# Designing an antibody Fv against a molybdopterin synthase sulfur carrier subunit

The target is a bacterial molybdopterin synthase sulfur carrier subunit: MKIRIKAFASVRELCGFDEKELTVSEGITVRELLRQMKKNYRPLEELDGTLLFAVNEKYCAVDTPLADEDVLAIFPPVSGG

The starting Fv, with heavy (HC) and light (LC) chains each numbered sequentially, is: VH: QVQLLESGAVLARPGTSVKISCKASGFDIRYELIHWVKQRPGQGLEWIGGNFFAYSLPMYDPKFQGRVTITADTSTSTVFMELSSLRSEDTAVYYCAREELGNLLYWGQGTLVTVSS VL: DIQMTQSPSSLSASVGDRVTITCKASQDIDNFLSWYQQKPEKAPKSLIYYTKTLVDGVPSRFSGSGSGTDYTLTISSLQPEDFATYYCLQTDDDPYTFGGGTKVEIK

Backbone model:
Amino acid sequence: MKIRIKAFASVRELCGFDEKELTVSEGITVRELLRQMKKNYRPLEELDGTLLFAVNEKYCAVDTPLADEDVLAIFPPVSGG
Amino acid sequence: QVQLLESGAVLARPGTSVKISCKASGFDIRYELIHWVKQRPGQGLEWIGGNFFAYSLPMYDPKFQGRVTITADTSTSTVFMELSSLRSEDTAVYYCAREELGNLLYWGQGTLVTVSS
Amino acid sequence: DIQMTQSPSSLSASVGDRVTITCKASQDIDNFLSWYQQKPEKAPKSLIYYTKTLVDGVPSRFSGSGSGTDYTLTISSLQPEDFATYYCLQTDDDPYTFGGGTKVEIK
Repeated sequence: MKIRIKAFASVRELCGFDEKELTVSEGITVRELLRQMKKNYRPLEELDGTLLFAVNEKYCAVDTPLADEDVLAIFPPVSGG
Repeated sequence: QVQLLESGAVLARPGTSVKISCKASGFDIRYELIHWVKQRPGQGLEWIGGNFFAYSLPMYDPKFQGRVTITADTSTSTVFMELSSLRSEDTAVYYCAREELGNLLYWGQGTLVTVSS
Repeated sequence: DIQMTQSPSSLSASVGDRVTITCKASQDIDNFLSWYQQKPEKAPKSLIYYTKTLVDGVPSRFSGSGSGTDYTLTISSLQPEDFATYYCLQTDDDPYTFGGGTKVEIK
């Protein structure tokens, strides 16, 4: 299935994209996708704290399964600046 | 579209170095893992190493550590592999490949390097 | 380093046969295993990654399964274009390591 990733702020800077389409296994969870992404985008390991996620503009937990054509937004942890 | 186009065949002598190239199009080489894979004539595939160039994160198989360097010129969108102290067992086809989610999804056409006296 | 033991090293089969190729890792690779097809004098072609995820455009007769240390590529009904050499690759830990390959030949 195909999904679209939107990366924001420091996530965008570390990954080097605003938006990217990926082909993934059916029913993959946000947690499992993040594990796979970290193999590719190894600088993501530098982010301290919990990433925030939204699927189709709705906050979600990491165990949320993804569906075909979903849009996953990934935000950095809240930081004191 | 993603393409990887490798440089032409090379003939080299033992003890010298070779530097081969992989020109990328359709993506930013700074933010993708680019790998090199070796295949000796009639043999299997062997991973050499890779690099995530934006943060200079090279990784090499210990068998090649100290002899191989994987670099990029971002202005020409070109990845290089330099292999030094060449031996006869370095005679092989060398592929560049781009990883996506733990998969070597895009491959160059291969560059034959022949090491002979 | 993670050792990948691929078997068989070669096999002979007929069109329409079910073909099974296995790879065994020396340690748990957490499903980070991919499969490649290579024809003579050509670059490898990606078939499956993360154990069972089919690459776009790969026929559904190809499937992957497994977990932990034991992984399998299955071709449900072998076609003439499937005669090639197949490799597994683990990408769980550096260095990445390929299996030794399986040559699938016409019987």

Every structure and every shift in binding described here comes from computation, and none has been checked by experiment.

## The light-chain contacts

The first design combines LC D56S and LC Y96F, and predicted binding drops sharply against the template, which for now is the starting Fv. There, LC Asp56 forms a salt bridge with the target's Lys2 and a hydrogen bond to its Thr23, while LC Tyr96 hydrogen-bonds to target Arg42. Serine lacks the charge and phenylalanine the hydroxyl. The variant has no reliable docked structure, and either substitution could be responsible.

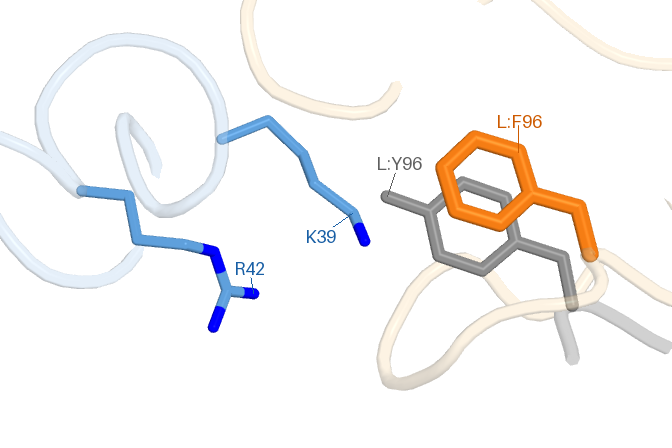
LC Y96F beside target Lys39 and Arg42, with the old side chain in gray, the new one in orange and target residues in blue. The close-ups each come from a single predicted structure, whose polar contacts are dashed; some don't hold up in repeat predictions, and the text doesn't count them.

With LC T53V, the Fv is predicted to grip the target about the same. Valine has nearly the shape of threonine and rests against target Val24 and Ser25 just as it does, so the hydroxyl seems dispensable here. LC Asp30 loses a backbone hydrogen bond to target Arg35, and the template keeps its threonine.

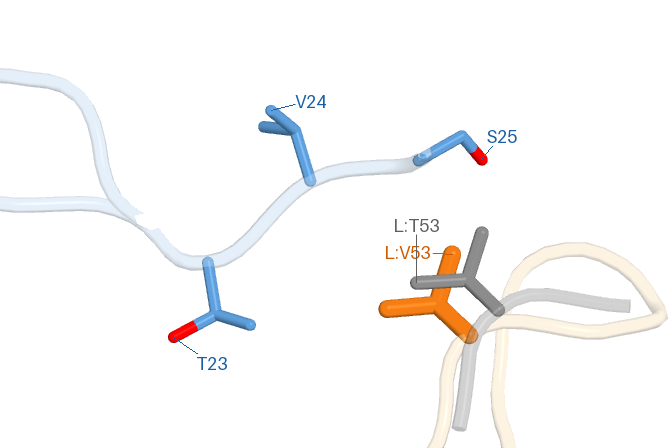
LC T53V next to target Thr23, Val24 and Ser25.

As for the LC T53Q variant, it is expected to bind far worse, and its placement on the target is uncertain. Since threonine and valine both fit against target Val24 and Ser25, the likely trouble is that glutamine is too long or flexible for this spot.

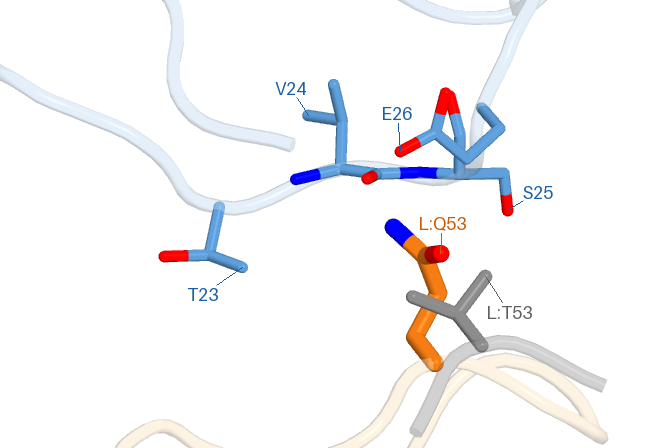
LC T53Q with the target stretch from Thr23 to Glu26.

The LC F32Q variant's engagement with the target likely fades a great deal. LC Phe32 lies against Arg35, Gln36 and Lys39 on a target helix. These residues have polar tips, but their hydrocarbon stems make a good bed for a ring. Glutamine probably cannot cover that surface, and no convincing complex emerges.

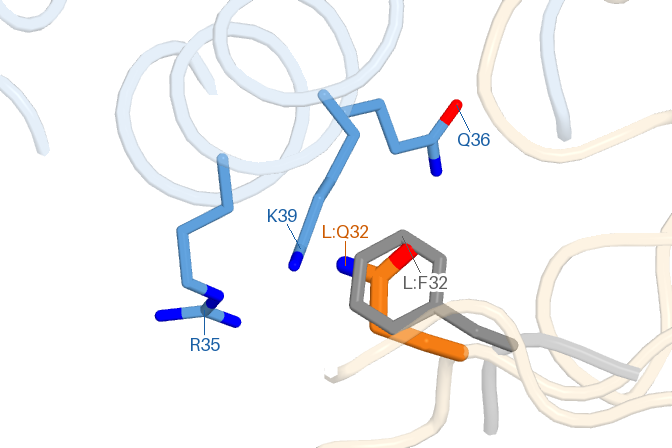
LC F32Q facing target Arg35, Gln36 and Lys39.

## The surface around target Gln36

Next is HC L101V, and modelled binding falls steeply. HC Leu101, in CDR-H3, nestles among target Leu22, Gln36 and Met37, and a backbone hydrogen bond links it to target Asn40. The valine variant cannot be placed with confidence. Valine is shorter and branches at the beta carbon, so it may both fall short of these partners and crowd the loop backbone.

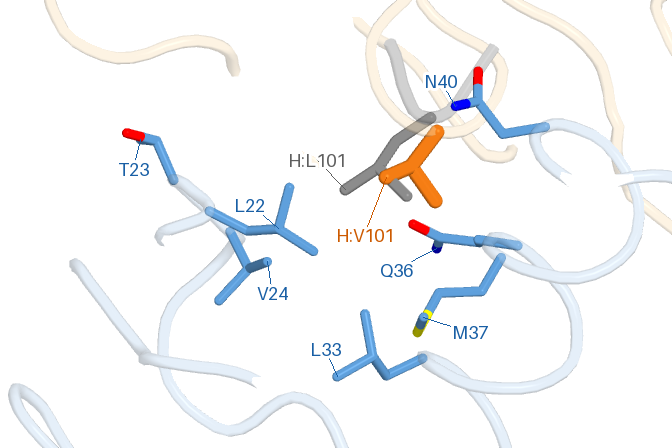
HC L101V among target Leu22, Gln36, Met37 and Asn40.

With HC L101I, the computed grip is also much weaker, again without a dependable binding mode. Isoleucine matches leucine in volume and is similarly hydrophobic, which suggests that the beta branch it shares with valine is the problem.

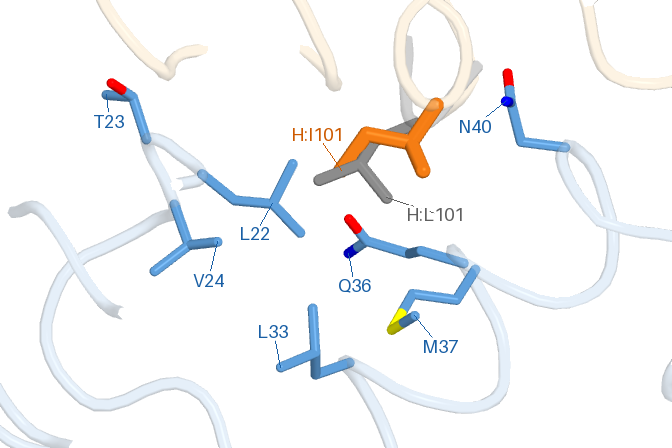
HC L101I near target Leu22, Gln36, Met37 and Asn40.

The LC Y50I variant is predicted to bind far worse. LC Tyr50 hydrogen-bonds to target Glu32 and Arg35 while leaning on Glu32 and Gln36. Isoleucine offers neither a hydroxyl nor a flat face. The complex is too uncertain to show which loss matters more.

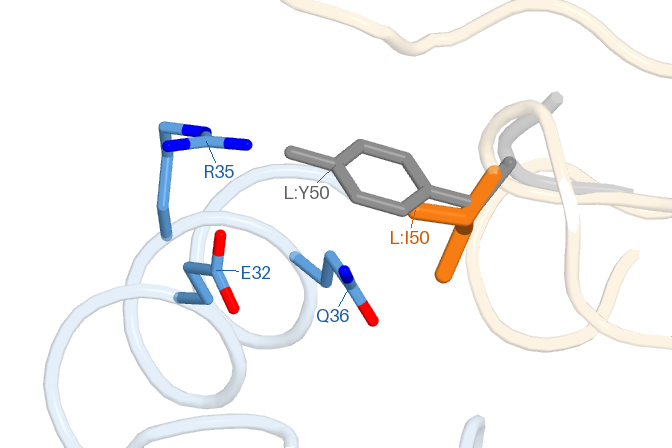
LC Y50I opposite target Glu32, Arg35 and Gln36.

## The patch around target Arg42 and Pro43

The HC F52M variant's engagement likely weakens. HC Phe52 sits against target Tyr41 and Pro43, both natural partners for an aromatic ring. Methionine only grazes these and Asn40, and the backbone hydrogen bond between LC Asp30 and target Arg35 disappears too. A thin, flexible chain seems a poor replacement for the ring.

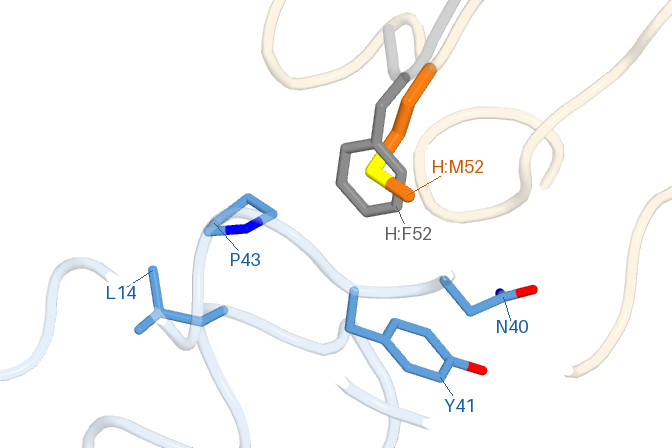
HC F52M with target Leu14, Asn40, Tyr41 and Pro43.

Trying LC D94N lowers binding, per the model. LC Asp94 forms a salt bridge with target Arg42, and asparagine keeps the shape while removing the charge. That pairing plausibly helps this template, although the variant gives no trustworthy structure to confirm it.

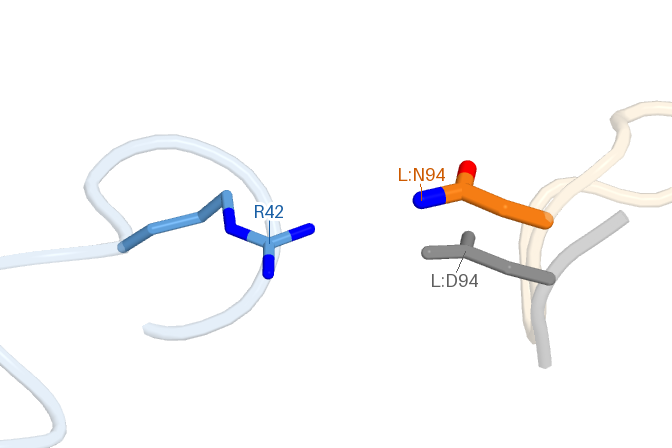
LC D94N beside target Arg42.

With HC Y55F, the Fv is expected to hold the target far less well, and its docking becomes doubtful. HC Tyr55 hydrogen-bonds to the backbone of target Glu13 and touches Leu14 and Pro43. Only the hydroxyl is removed, so that bond appears to be an important anchor.

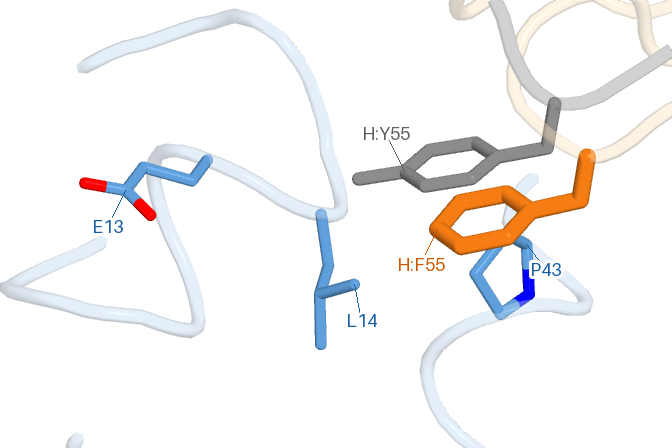
HC Y55F near target Glu13, Leu14 and Pro43.

## The region around target Lys20 and Leu22

The design pairing HC Y31I with HC E100L is computed to bind much worse. In the template, HC Tyr31 covers target Cys15 and Gly16, while HC Glu100 lies against target Leu22 and has a backbone hydrogen bond with Asn40. A ring and a charge go at once, and with no credible complex their effects cannot be separated.

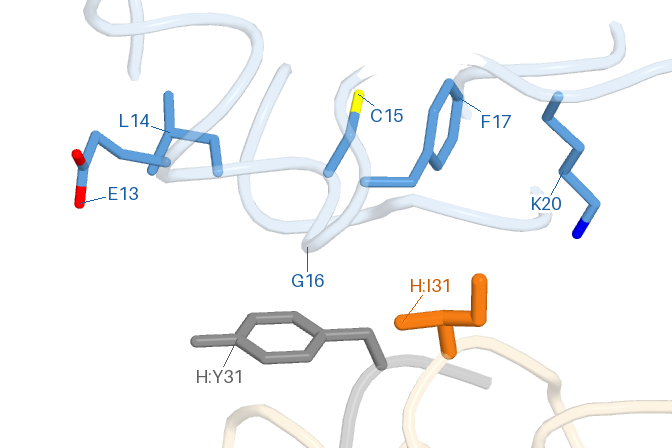
HC Y31I alongside target Cys15, Gly16 and Lys20.

With HC L101I and LC T53S together, engagement likely falls a long way, leaving no well-defined arrangement. Isoleucine alone already does this at the position facing target Leu22. We therefore learn little about serine, which removes a methyl group beside target Val24 and Ser25.

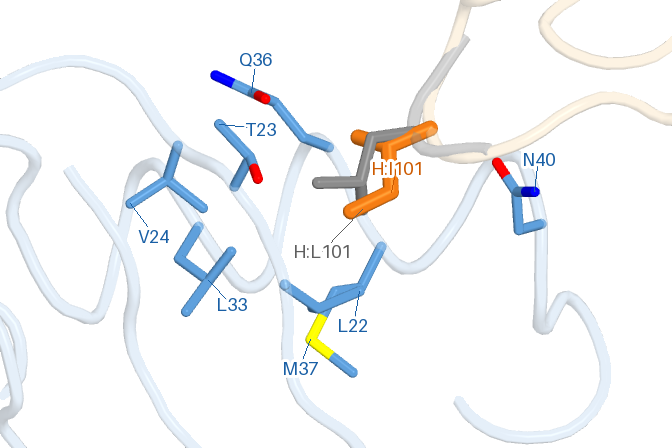
HC L101I with target Leu22, Gln36, Met37 and Asn40.

Testing HC E100Q on its own sends predicted binding sharply down, with no reliable pose. The contacts do not explain this, because glutamine could in principle reach target Leu22 and keep the backbone bond to Asn40. Charge may matter: HC Arg98 sits close to target Lys20, and Glu100 could soften their repulsion.

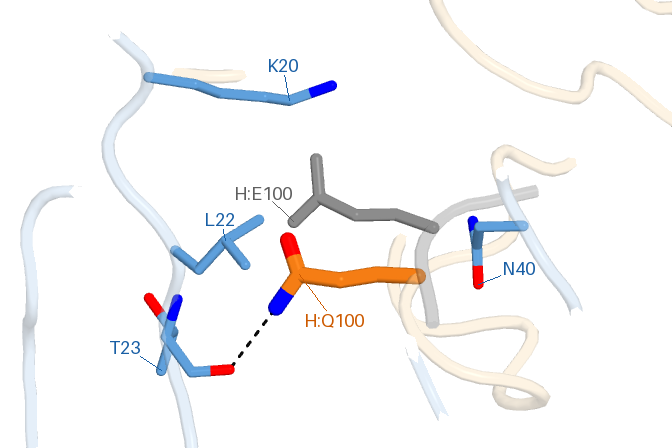
HC E100Q near target Lys20, Leu22 and Asn40.

With HC L101Q, the Fv is predicted to grip the target better, and this design becomes the template. Glutamine gives up leucine's contact with target Met37 and the backbone bond to Asn40. It still touches Leu22 and Gln36, and adds hydrogen bonds to Gln36 and the Thr23 backbone. Like leucine it has no beta branch, and its amide apparently satisfies polar groups that leucine cannot.

Elsewhere, HC Glu32 gains a hydrogen bond to target Tyr41, and new backbone bonds join HC Leu33 to target Asn40 and LC Thr91 to target Lys39. LC Tyr50 and Thr53 lose some packing against target Glu32 and Ser25, respectively.

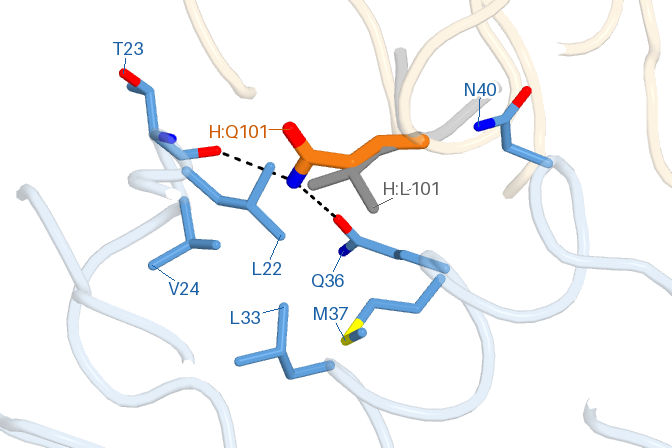
HC L101Q among target Leu22, Thr23, Gln36 and Met37.

## The target stretch from Glu32 to Pro43

On this template, the HC F52L variant is expected to bind worse. HC Phe52 now spans target Asn40, Tyr41 and Pro43, whereas leucine reaches only Pro43, and HC Leu57 loses its own contact with that proline. HC Tyr55 gains a hydrogen bond to the target's Leu14 backbone and HC Glu100 a salt bridge with target Lys20, but these seem not to make up for the missing ring.

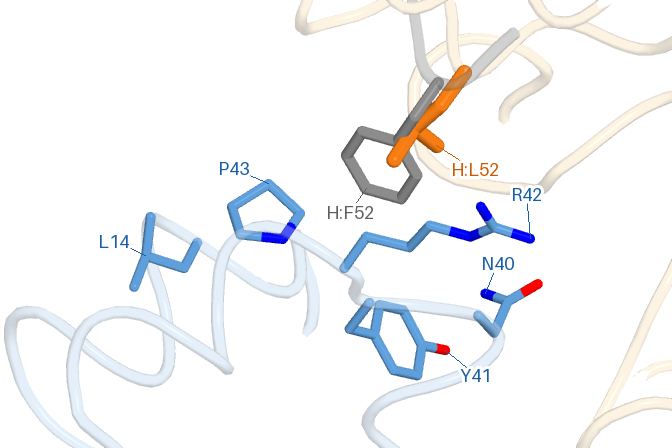
HC F52L facing target Asn40, Tyr41 and Pro43.

The LC Y50N variant's engagement likely fades badly, and its position on the target is unresolved. LC Tyr50 still hydrogen-bonds to target Glu32 and Arg35 and rests on Gln36. Asparagine can form hydrogen bonds but is much shorter. Taken with the isoleucine result, this suggests the site needs tyrosine's combination of reach, ring and polar tip.

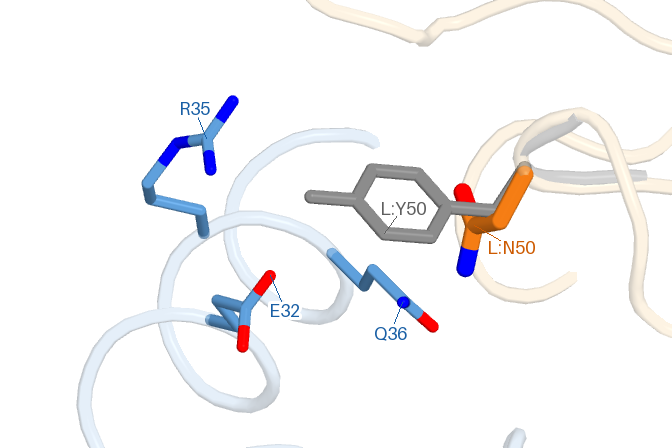
LC Y50N, laid onto the earlier design's pose, with target Glu32, Arg35 and Gln36.

Combining HC L33M with HC F52Y raises binding, per the model, and both pass into the template. HC Met33 keeps leucine's contacts with target Asn40 and Arg42, including the backbone bond to Asn40. HC Tyr52 preserves the ring's contacts with target Asn40, Tyr41 and Pro43 and adds a hydrogen bond to the Leu14 backbone. That bond is an appealing explanation, but neither substitution is tested alone.

Meanwhile, HC Glu99 comes into contact with target Lys39 and LC Lys52 with target Ser25, and LC Asp92 loses its salt bridge to Lys39.

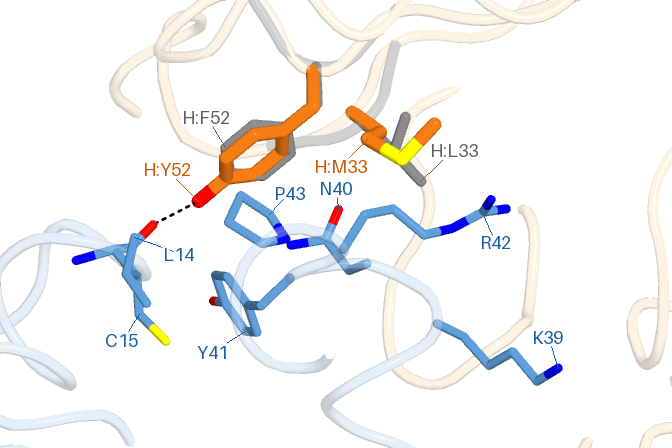
HC F52Y and HC L33M around target Leu14, Asn40, Tyr41, Arg42 and Pro43.

With HC E99M, the modelled grip improves, and the substitution is kept. HC Glu99 touches target Lys39 without forming a salt bridge, while methionine settles against Asn40 instead. Removing a poorly paired charge from the interface may be the benefit. HC Tyr31 also reaches target Leu14, and target Arg42 changes partners: it leaves LC Asp94 and Tyr96 and gains packing and a backbone hydrogen bond with HC Leu57.

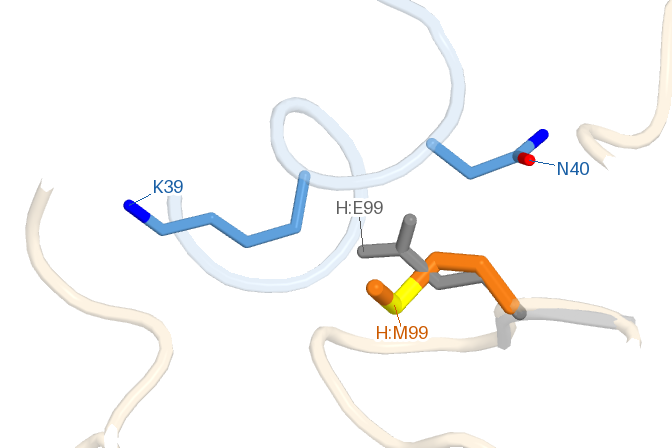
HC E99M beside target Lys39 and Asn40.

## The interface as a whole

The best design carries HC L33M, F52Y, E99M and L101Q with an unchanged LC. It has a confidently modelled interface and is predicted to bind far better than the starting Fv.

Its sequence is: VH: QVQLLESGAVLARPGTSVKISCKASGFDIRYEMIHWVKQRPGQGLEWIGGNYFAYSLPMYDPKFQGRVTITADTSTSTVFMELSSLRSEDTAVYYCARMEQGNLLYWGQGTLVTVSS VL: DIQMTQSPSSLSASVGDRVTITCKASQDIDNFLSWYQQKPEKAPKSLIYYTKTLVDGVPSRFSGSGSGTDYTLTISSLQPEDFATYYCLQTDDDPYTFGGGTKVEIK

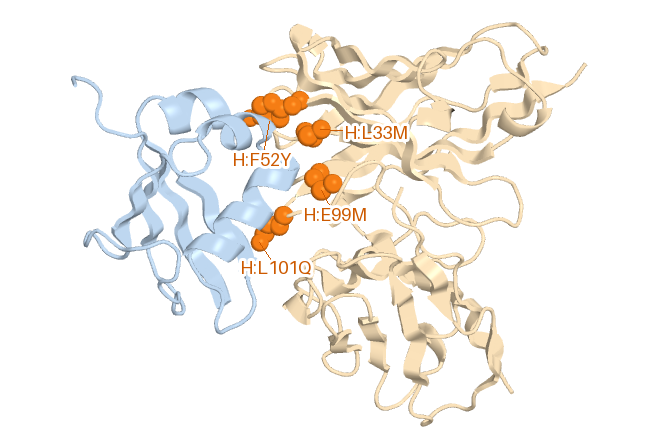
The whole final complex, with the target in pale blue, the binder in pale orange and side chains that differ from the start as orange spheres.

For this target, the predictions favor aromatic side chains over its helical surfaces. LC Phe32 and Tyr50 cover the target's Glu32 to Lys39 face, while a ring at HC 52 and tyrosine at HC 55 flank target Pro43, with hydroxyls reaching the backbone at Leu14 and Glu13. At HC 101 they favor glutamine, which can hydrogen-bond to target Thr23 and Gln36. Near target Asn40, methionine is preferred to glutamate at HC 99 and is compatible with HC 33. HC 100 should stay glutamate, and LC 53 compact, as threonine or valine.

The final model also pairs HC Glu32, LC Asp30 and LC Asp56 with target Lys20, Arg35 and Lys2, respectively, though none is tested alone. LC Asp94 appears to help in the starting Fv, but its salt bridge is absent by the end. The predictions argue against beta branching at HC 101, a long side chain at LC 53, losing the HC Tyr55 hydroxyl, and replacing the rings at HC 52, LC 32 or LC 50 with non-aromatic residues.